Scientist: The surface our binder covers is a leucine-rich helix and a neighbouring loop region on the PTS mannose/fructose/sorbose transporter subunit IIB from Absicoccus.

The target sequence is: MKLILTRIDNRLIHGQVLTEWCEYVQADVVVVANDAVAKDHLRKSLMKLSEPKTVTTYYYTLEQTIQVFKAWTASQNVVLLCETPQDVLQLVQGGIPIHQVNVGNMHMAPGKQRIATSVAIDENDREVFQKLKAWGIECEIRPMPQSTIEKSDALY

The starting design, a 93-residue minibinder, is: GLSIEEVLKILKKKVEEGTLFEISKEELEAFIEALEELLEKKGEEMLQELLDALEDLIDMSKMSKKEKKKYKKVFRDYFKYVMKVHEEKKAAQ

How do they meet?

Colleague: Three binder helices gather around target Leu42, Leu46 and Leu49, with salt bridges to target Arg11, Asp40 and Arg43. All structures and outcomes here are computed, not measured in an assay.

Scientist: Binder Ala53, in helix 3, rests against target Leu49. Can I order Ala53Asp without expecting to lose binding?

Colleague: No, predicted binding drops sharply, and the mutant has no reliable placement. Aspartate probably pays heavily for burying its charge beside a leucine.

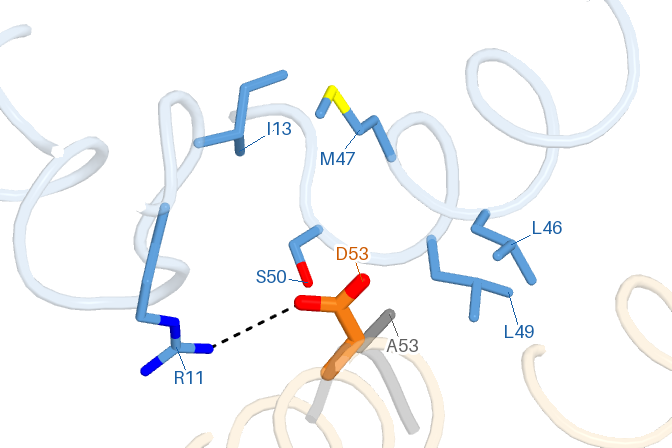
Ala53Asp, with the old side chain gray, the new one orange, and target residues, including Leu46 and Leu49, blue. These views use one predicted model apiece and draw its polar contacts as dashes; the text follows the consensus of the predictions, so the two can differ.

Scientist: Binder Leu8 touches target Ser45 and Leu49, binder Met46 touches target Arg43 and Leu46, and binder Asp52 hydrogen-bonds through its backbone to target Arg11. Does Leu8Tyr/Met46Glu/Asp52Gln weaken predicted binding?

Colleague: Yes, greatly. No dependable complex emerges. A bulky ring or a charge might disrupt the leucine patch, but I can't blame one edit.

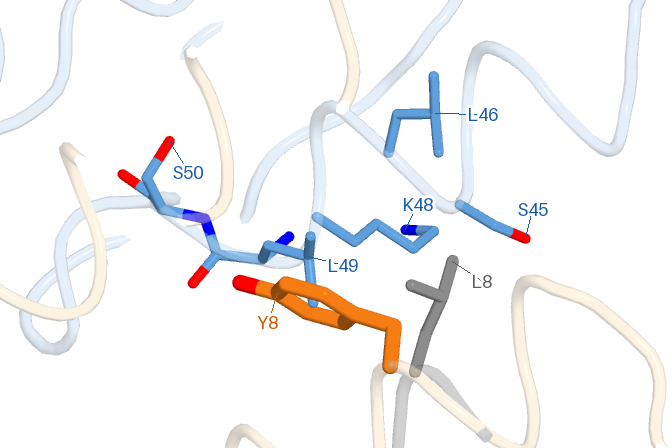
Leu8Tyr, laid onto the earlier design's pose, near target Ser45 and Leu49.

Scientist: Binder Ile23, in a loop, and Leu28, in helix 2, have no steady target contact. Binder Lys42 pairs with target Asp40 and touches target Leu42. Is Ile23Met/Leu28Tyr/Lys42Asn predicted to stick better?

Colleague: Yes, modelled binding improves, making this the best design so far, and all three edits carry forward. Binder Asn42 loses the salt bridge and only grazes target Leu42, which binder Met46 now contacts. Binder Ile4 and Leu54 loosen their contacts. That bridge seems dispensable, though no single edit can take the credit.

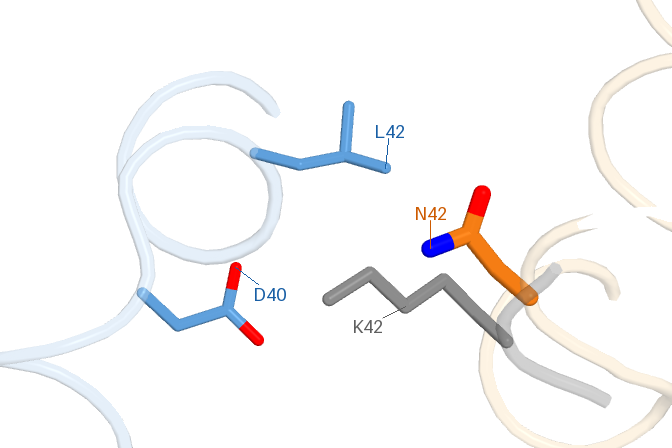
Lys42Asn beside target Asp40 and Leu42.

Scientist: Now binder Ile4 grazes target Leu42, binder Leu8 meets target Leu49, and binder Met46 spans target Leu42 and Leu46. Does Ile4Ala/Leu8Met/Met46Ser improve or worsen predicted binding?

Colleague: It worsens it severely, leaving the binder's position uncertain. Alanine and serine may be too small to cover the leucines, although the edits aren't separated.

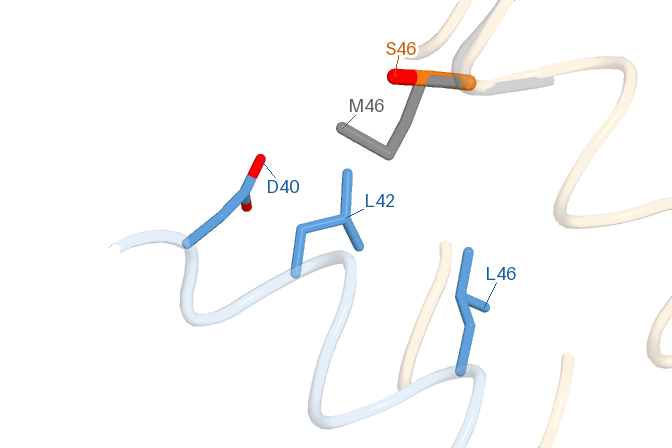
Met46Ser near target Asp40, Leu42 and Leu46.

Scientist: Binder Lys12, in helix 1, lies against target Leu49 and hydrogen-bonds to the backbone of target Lys48. What would you expect from Lys12Thr?

Colleague: Expect much weaker binding. Threonine scarcely reaches target Leu49, and the hydrogen bond disappears. Binder Asp52 and Asp56 gain some packing, while binder Met60 leaves target Gln16. Lysine's long hydrocarbon stem probably supplies reach that threonine lacks.

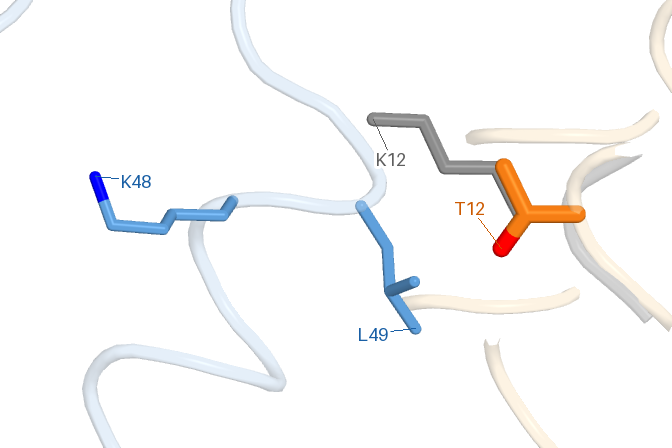
Lys12Thr beside target Lys48 and Leu49.

Scientist: Binder Glu49 pairs with target Arg43, and binder Leu54 brushes target Leu49. Binder Asp56 pairs with target Arg11 and hydrogen-bonds to the backbone of target Gly15. Is Glu49Arg/Leu54Phe/Asp56Ser a gain or a loss?

Colleague: A large predicted loss, with no trustworthy arrangement of the chains. Removing both arginines' acidic partners and adding a positive charge could explain it, though the phenylalanine may contribute.

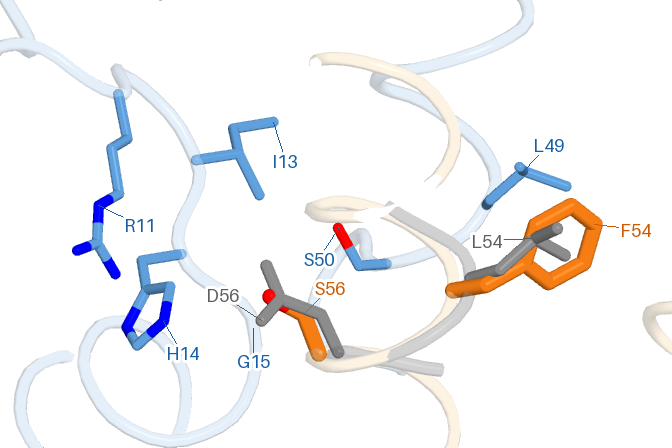
Asp56Ser and Leu54Phe near target Arg11, Gly15 and Leu49.

Scientist: Binder Phe31, in helix 2, makes no lasting target contact. Can I order Phe31Val and expect to keep binding?

Colleague: Yes, predicted binding improves, and this becomes the best design so far. Valine also stays off the target, but binder Ile4 regains target Leu42, and binder Leu8 adds target Ser45 and Leu46. Perhaps the smaller side chain lets helix 1 settle differently. Binder Lys12 loses its hydrogen bond, suggesting that bond isn't essential.

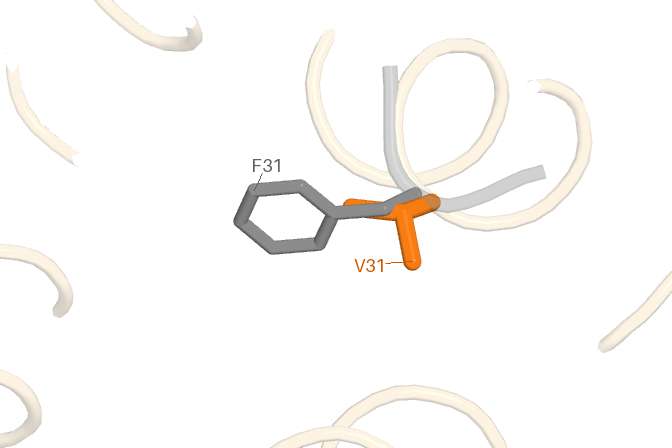
Phe31Val, with no target residue close enough to draw.

Scientist: Binder Leu39, in the same helix, also lacks a steady target contact. Does Leu39Met weaken predicted binding?

Colleague: No, it looks unaffected. Methionine stays off the target too, and is probably a tolerable hydrophobic substitute. The edit isn't kept.

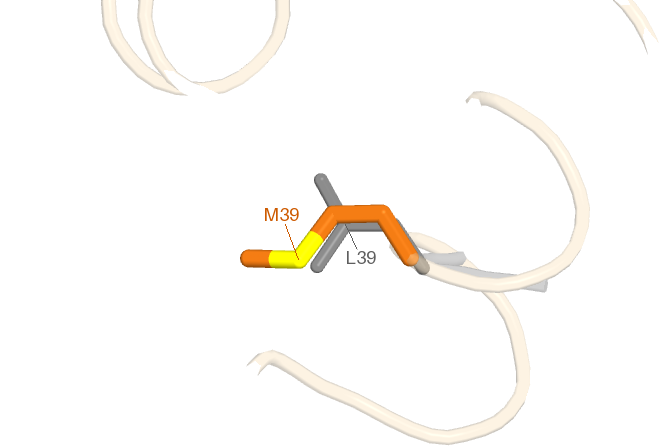
Leu39Met, with no target residue within drawing range.

Scientist: Binder Leu50, in helix 3, sits against target Leu46. Would Leu50Phe be expected to stick better?

Colleague: No, computed binding gets worse. The ring still meets target Leu46, and binder Glu5 gains a hydrogen bond to target Ser45, so the contacts don't explain the loss.

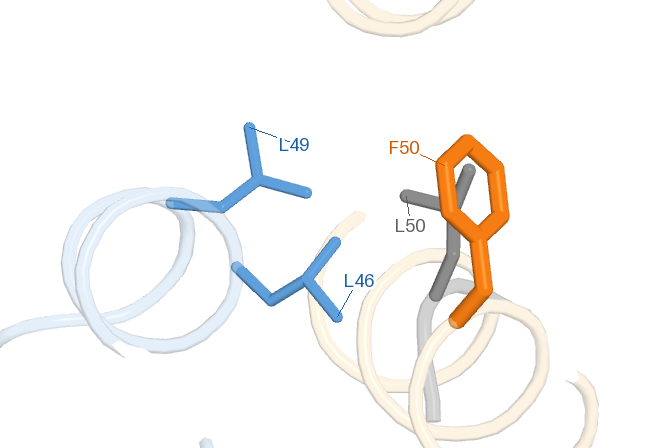
Leu50Phe beside target Leu46 and Leu49.

Scientist: Binder Glu16 skims target Lys53, while binder Leu38 and Leu54 cover target Leu42 and Leu49, respectively. Does Glu16Val/Leu38Asp/Leu54Met improve or worsen things?

Colleague: It greatly worsens predicted binding, and no convincing complex forms. I suspect the charge beside target Leu42, but that edit isn't isolated.

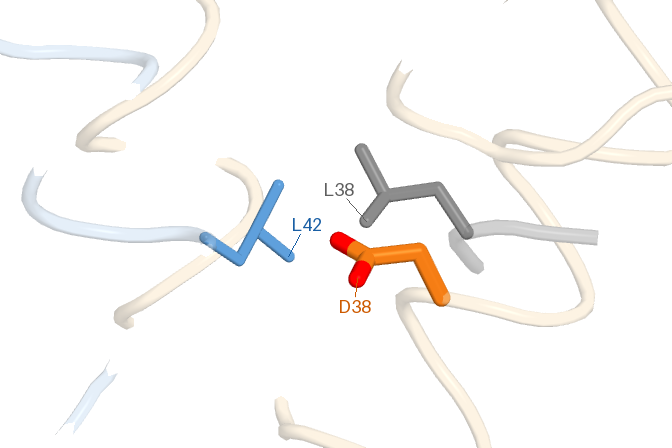
Leu38Asp next to target Leu42.

Scientist: Binder Lys14, in helix 1, and Met63, in a loop, lack steady target contacts, while binder Leu50 meets target Leu46. What would you expect from Lys14Arg/Leu50Phe/Met63Leu?

Colleague: Expect weaker binding. The phenylalanine keeps target Leu46, but binder Leu38 and Met46 lose leucine contacts, and binder Ala53 shifts from target Leu49 to Leu46. Since Leu50Phe also loses ground alone, it is the likeliest cause.

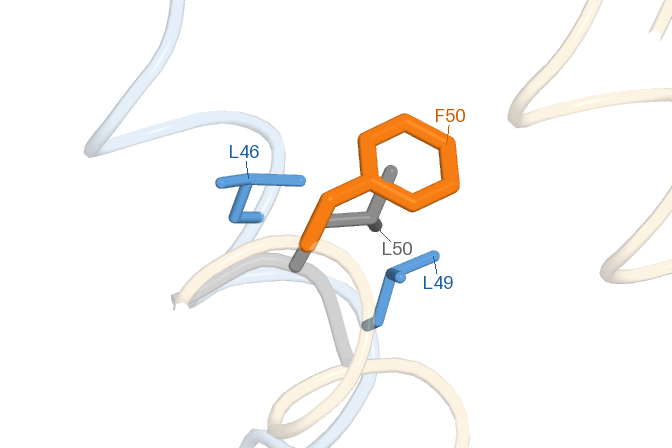
Leu50Phe in the combined mutant, with target Leu46 and Leu49.

Scientist: Binder Leu57, in helix 3, only brushes target Leu49 and Ser50. Is Leu57Phe a gain or a loss?

Colleague: Seemingly a loss in predicted binding. The ring settles onto target Leu49, and binder Glu5 and Ala53 gain contacts. However, binder Leu8 leaves target Ser45 and Leu49, and binder Met46 leaves target Leu46. The added bulk may displace more useful packing.

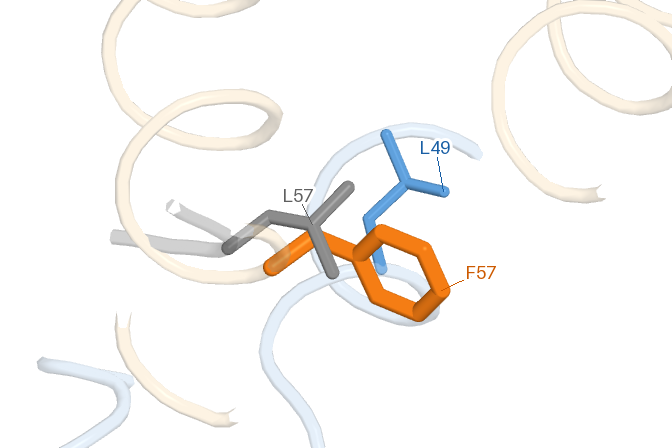
Leu57Phe beside target Leu49.

Scientist: Binder Ile4 and Leu54 touch target Leu42 and Leu49, respectively, and binder Asp56 holds target Arg11 and Gly15. Can I order Ile4Tyr/Leu54Ala/Asp56Asn without expecting a loss?

Colleague: No, modelled binding falls steeply, and the binder can't be placed reliably. Asparagine lacks the charge for a salt bridge, and resizing the two hydrophobic residues may compound the damage.

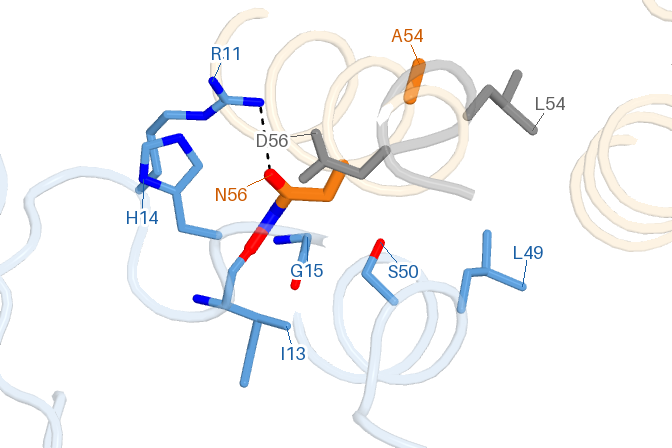
Asp56Asn and Leu54Ala near target Arg11, Gly15 and Leu49.

Scientist: Binder Glu49 pairs with target Arg43, binder Ala53 meets target Leu49, and binder Lys80, in helix 4, has no steady target contact. Does Glu49Phe/Ala53Ile/Lys80Asp weaken predicted binding?

Colleague: Yes, by a lot. The phenylalanine contacts target Arg43, Leu46 and Met47, and the isoleucine contacts target Leu46 and Leu49. But the salt bridge goes, and binder Ile4, Leu8 and Lys12 all lose packing. A bulkier helix 3 may push helix 1 away.

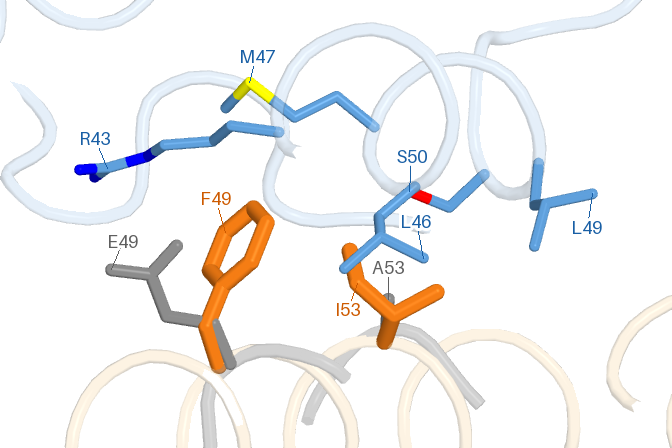
Ala53Ile and Glu49Phe near target Arg43, Leu46, Met47 and Leu49.

Scientist: Returning to binder Lys14, which stays off the target, is Lys14Arg alone predicted to stick better?

Colleague: No, computed binding stays roughly where it is, so lysine remains. Arginine keeps the charge and adds no steady contact. That supports Leu50Phe as the problem in the earlier combination.

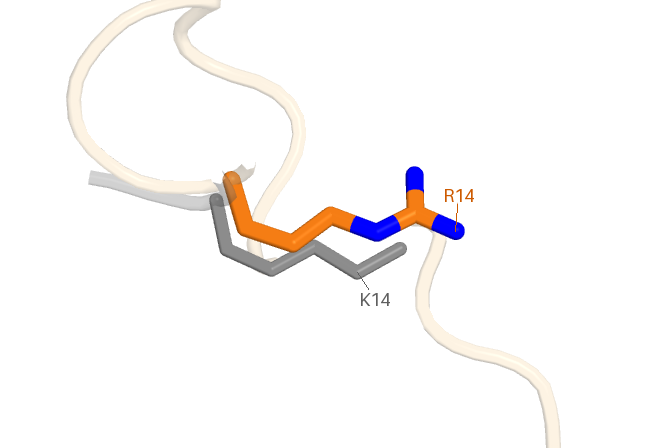
Lys14Arg, with no target residue near enough to show.

Scientist: Binder Leu8 touches target Ser45, Leu46 and Leu49, binder Ala53 touches target Leu49, and binder Asp56 engages target Arg11 and Gly15. Does Leu8Phe/Ala53Arg/Asp56Asn improve or worsen predicted binding?

Colleague: It worsens it greatly. The phenylalanine adds target Leu42, and the arginine lies along the hydrophobic patch, hydrogen-bonding to target Ser50 and the backbone of target Ile13. Yet the asparagine only skims target His14 and Gly15, and the salt bridges to target Arg11 and Arg43 vanish. The new contacts apparently can't replace those pairings.

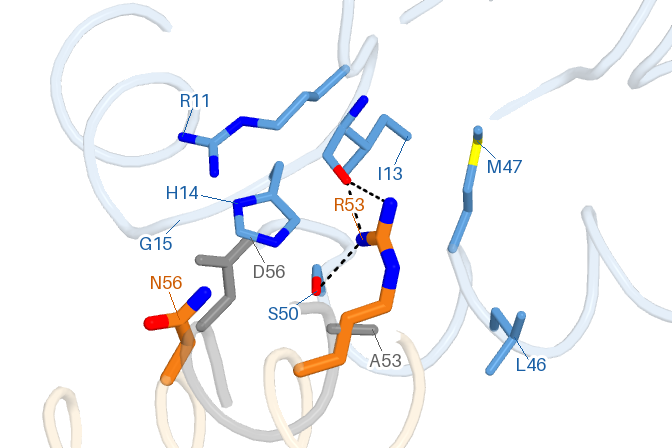
Ala53Arg and Asp56Asn near target Arg11, Ile13, Gly15 and Ser50.

Scientist: Binder Asn42 grazes target Leu42, binder Met46 covers target Leu42, Arg43 and Leu46, and binder Leu50 meets target Leu46. Is Asn42Leu/Met46Leu/Leu50Arg a gain or a loss?

Colleague: A heavy predicted loss, without a credible docked structure. Arginine's charge probably suits target Leu46 poorly, and branched leucine may not fit where flexible methionine does.

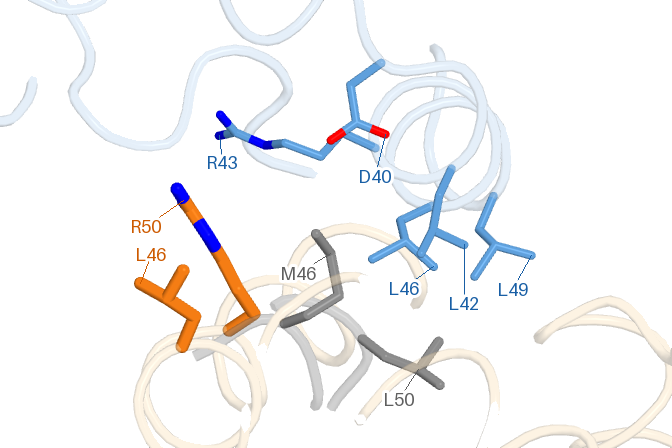
Met46Leu and Leu50Arg, laid onto the earlier design's pose, near target Leu42, Arg43 and Leu46.

Scientist: Binder Glu5, in helix 1, lightly touches target His41 and Ser45. What would you expect from Glu5Ile?

Colleague: Expect weaker binding. Isoleucine merely brushes those residues and target Leu42. This edge may prefer a polar side chain, but such faint contacts explain little.

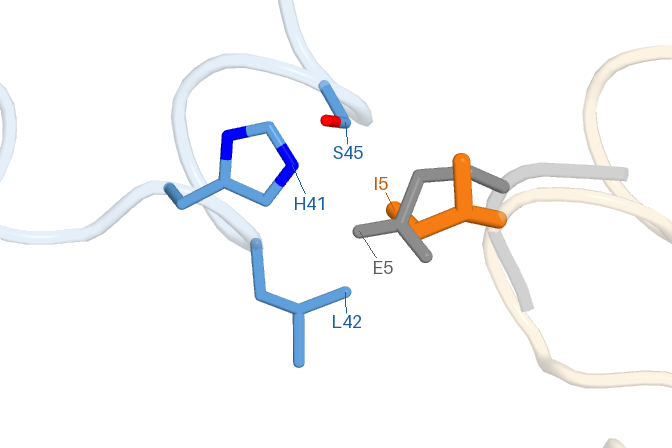
Glu5Ile near target His41, Leu42 and Ser45.

Scientist: Which design comes out best overall?

Colleague: The one carrying Ile23Met/Leu28Tyr/Phe31Val/Lys42Asn. Its predicted binding is far better than the start's, with a confidently modelled interface, although none of those residues makes a firm target contact.

Its sequence is: GLSIEEVLKILKKKVEEGTLFEMSKEEYEAVIEALEELLEKNGEEMLQELLDALEDLIDMSKMSKKEKKKYKKVFRDYFKYVMKVHEEKKAAQ

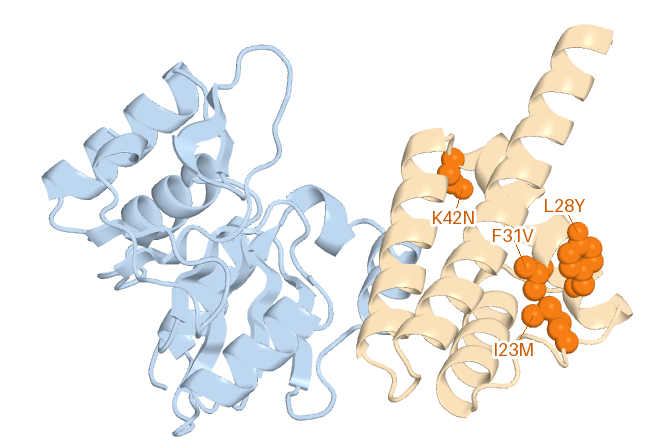
The final complex, with the target pale blue, the binder pale orange, and side chains that differ from the start as orange spheres.

Scientist: So what does this target want from a binder?

Colleague: The predictions favor nonaromatic, hydrophobic cover for target Leu42, Leu46 and Leu49, supplied by binder Ile4, Leu8, Leu38, Met46, Leu50 and Leu54, a small Ala53 and the long stem of Lys12. They also favor acids at binder positions 49 and 56, facing target Arg43 and Arg11, though that evidence comes from combined edits. The backbone of binder Asp52 also holds target Arg11, and binder Met60 covers target Gly15, Gln16 and Ser50.

They argue against putting charges on the leucine patch, shortening binder Lys12, making binder Glu5 hydrophobic, or placing phenylalanine at binder positions 50 or 57. Extra contacts alone don't ensure a predicted gain. The favored designs keep the central side chains and change residues around or away from them.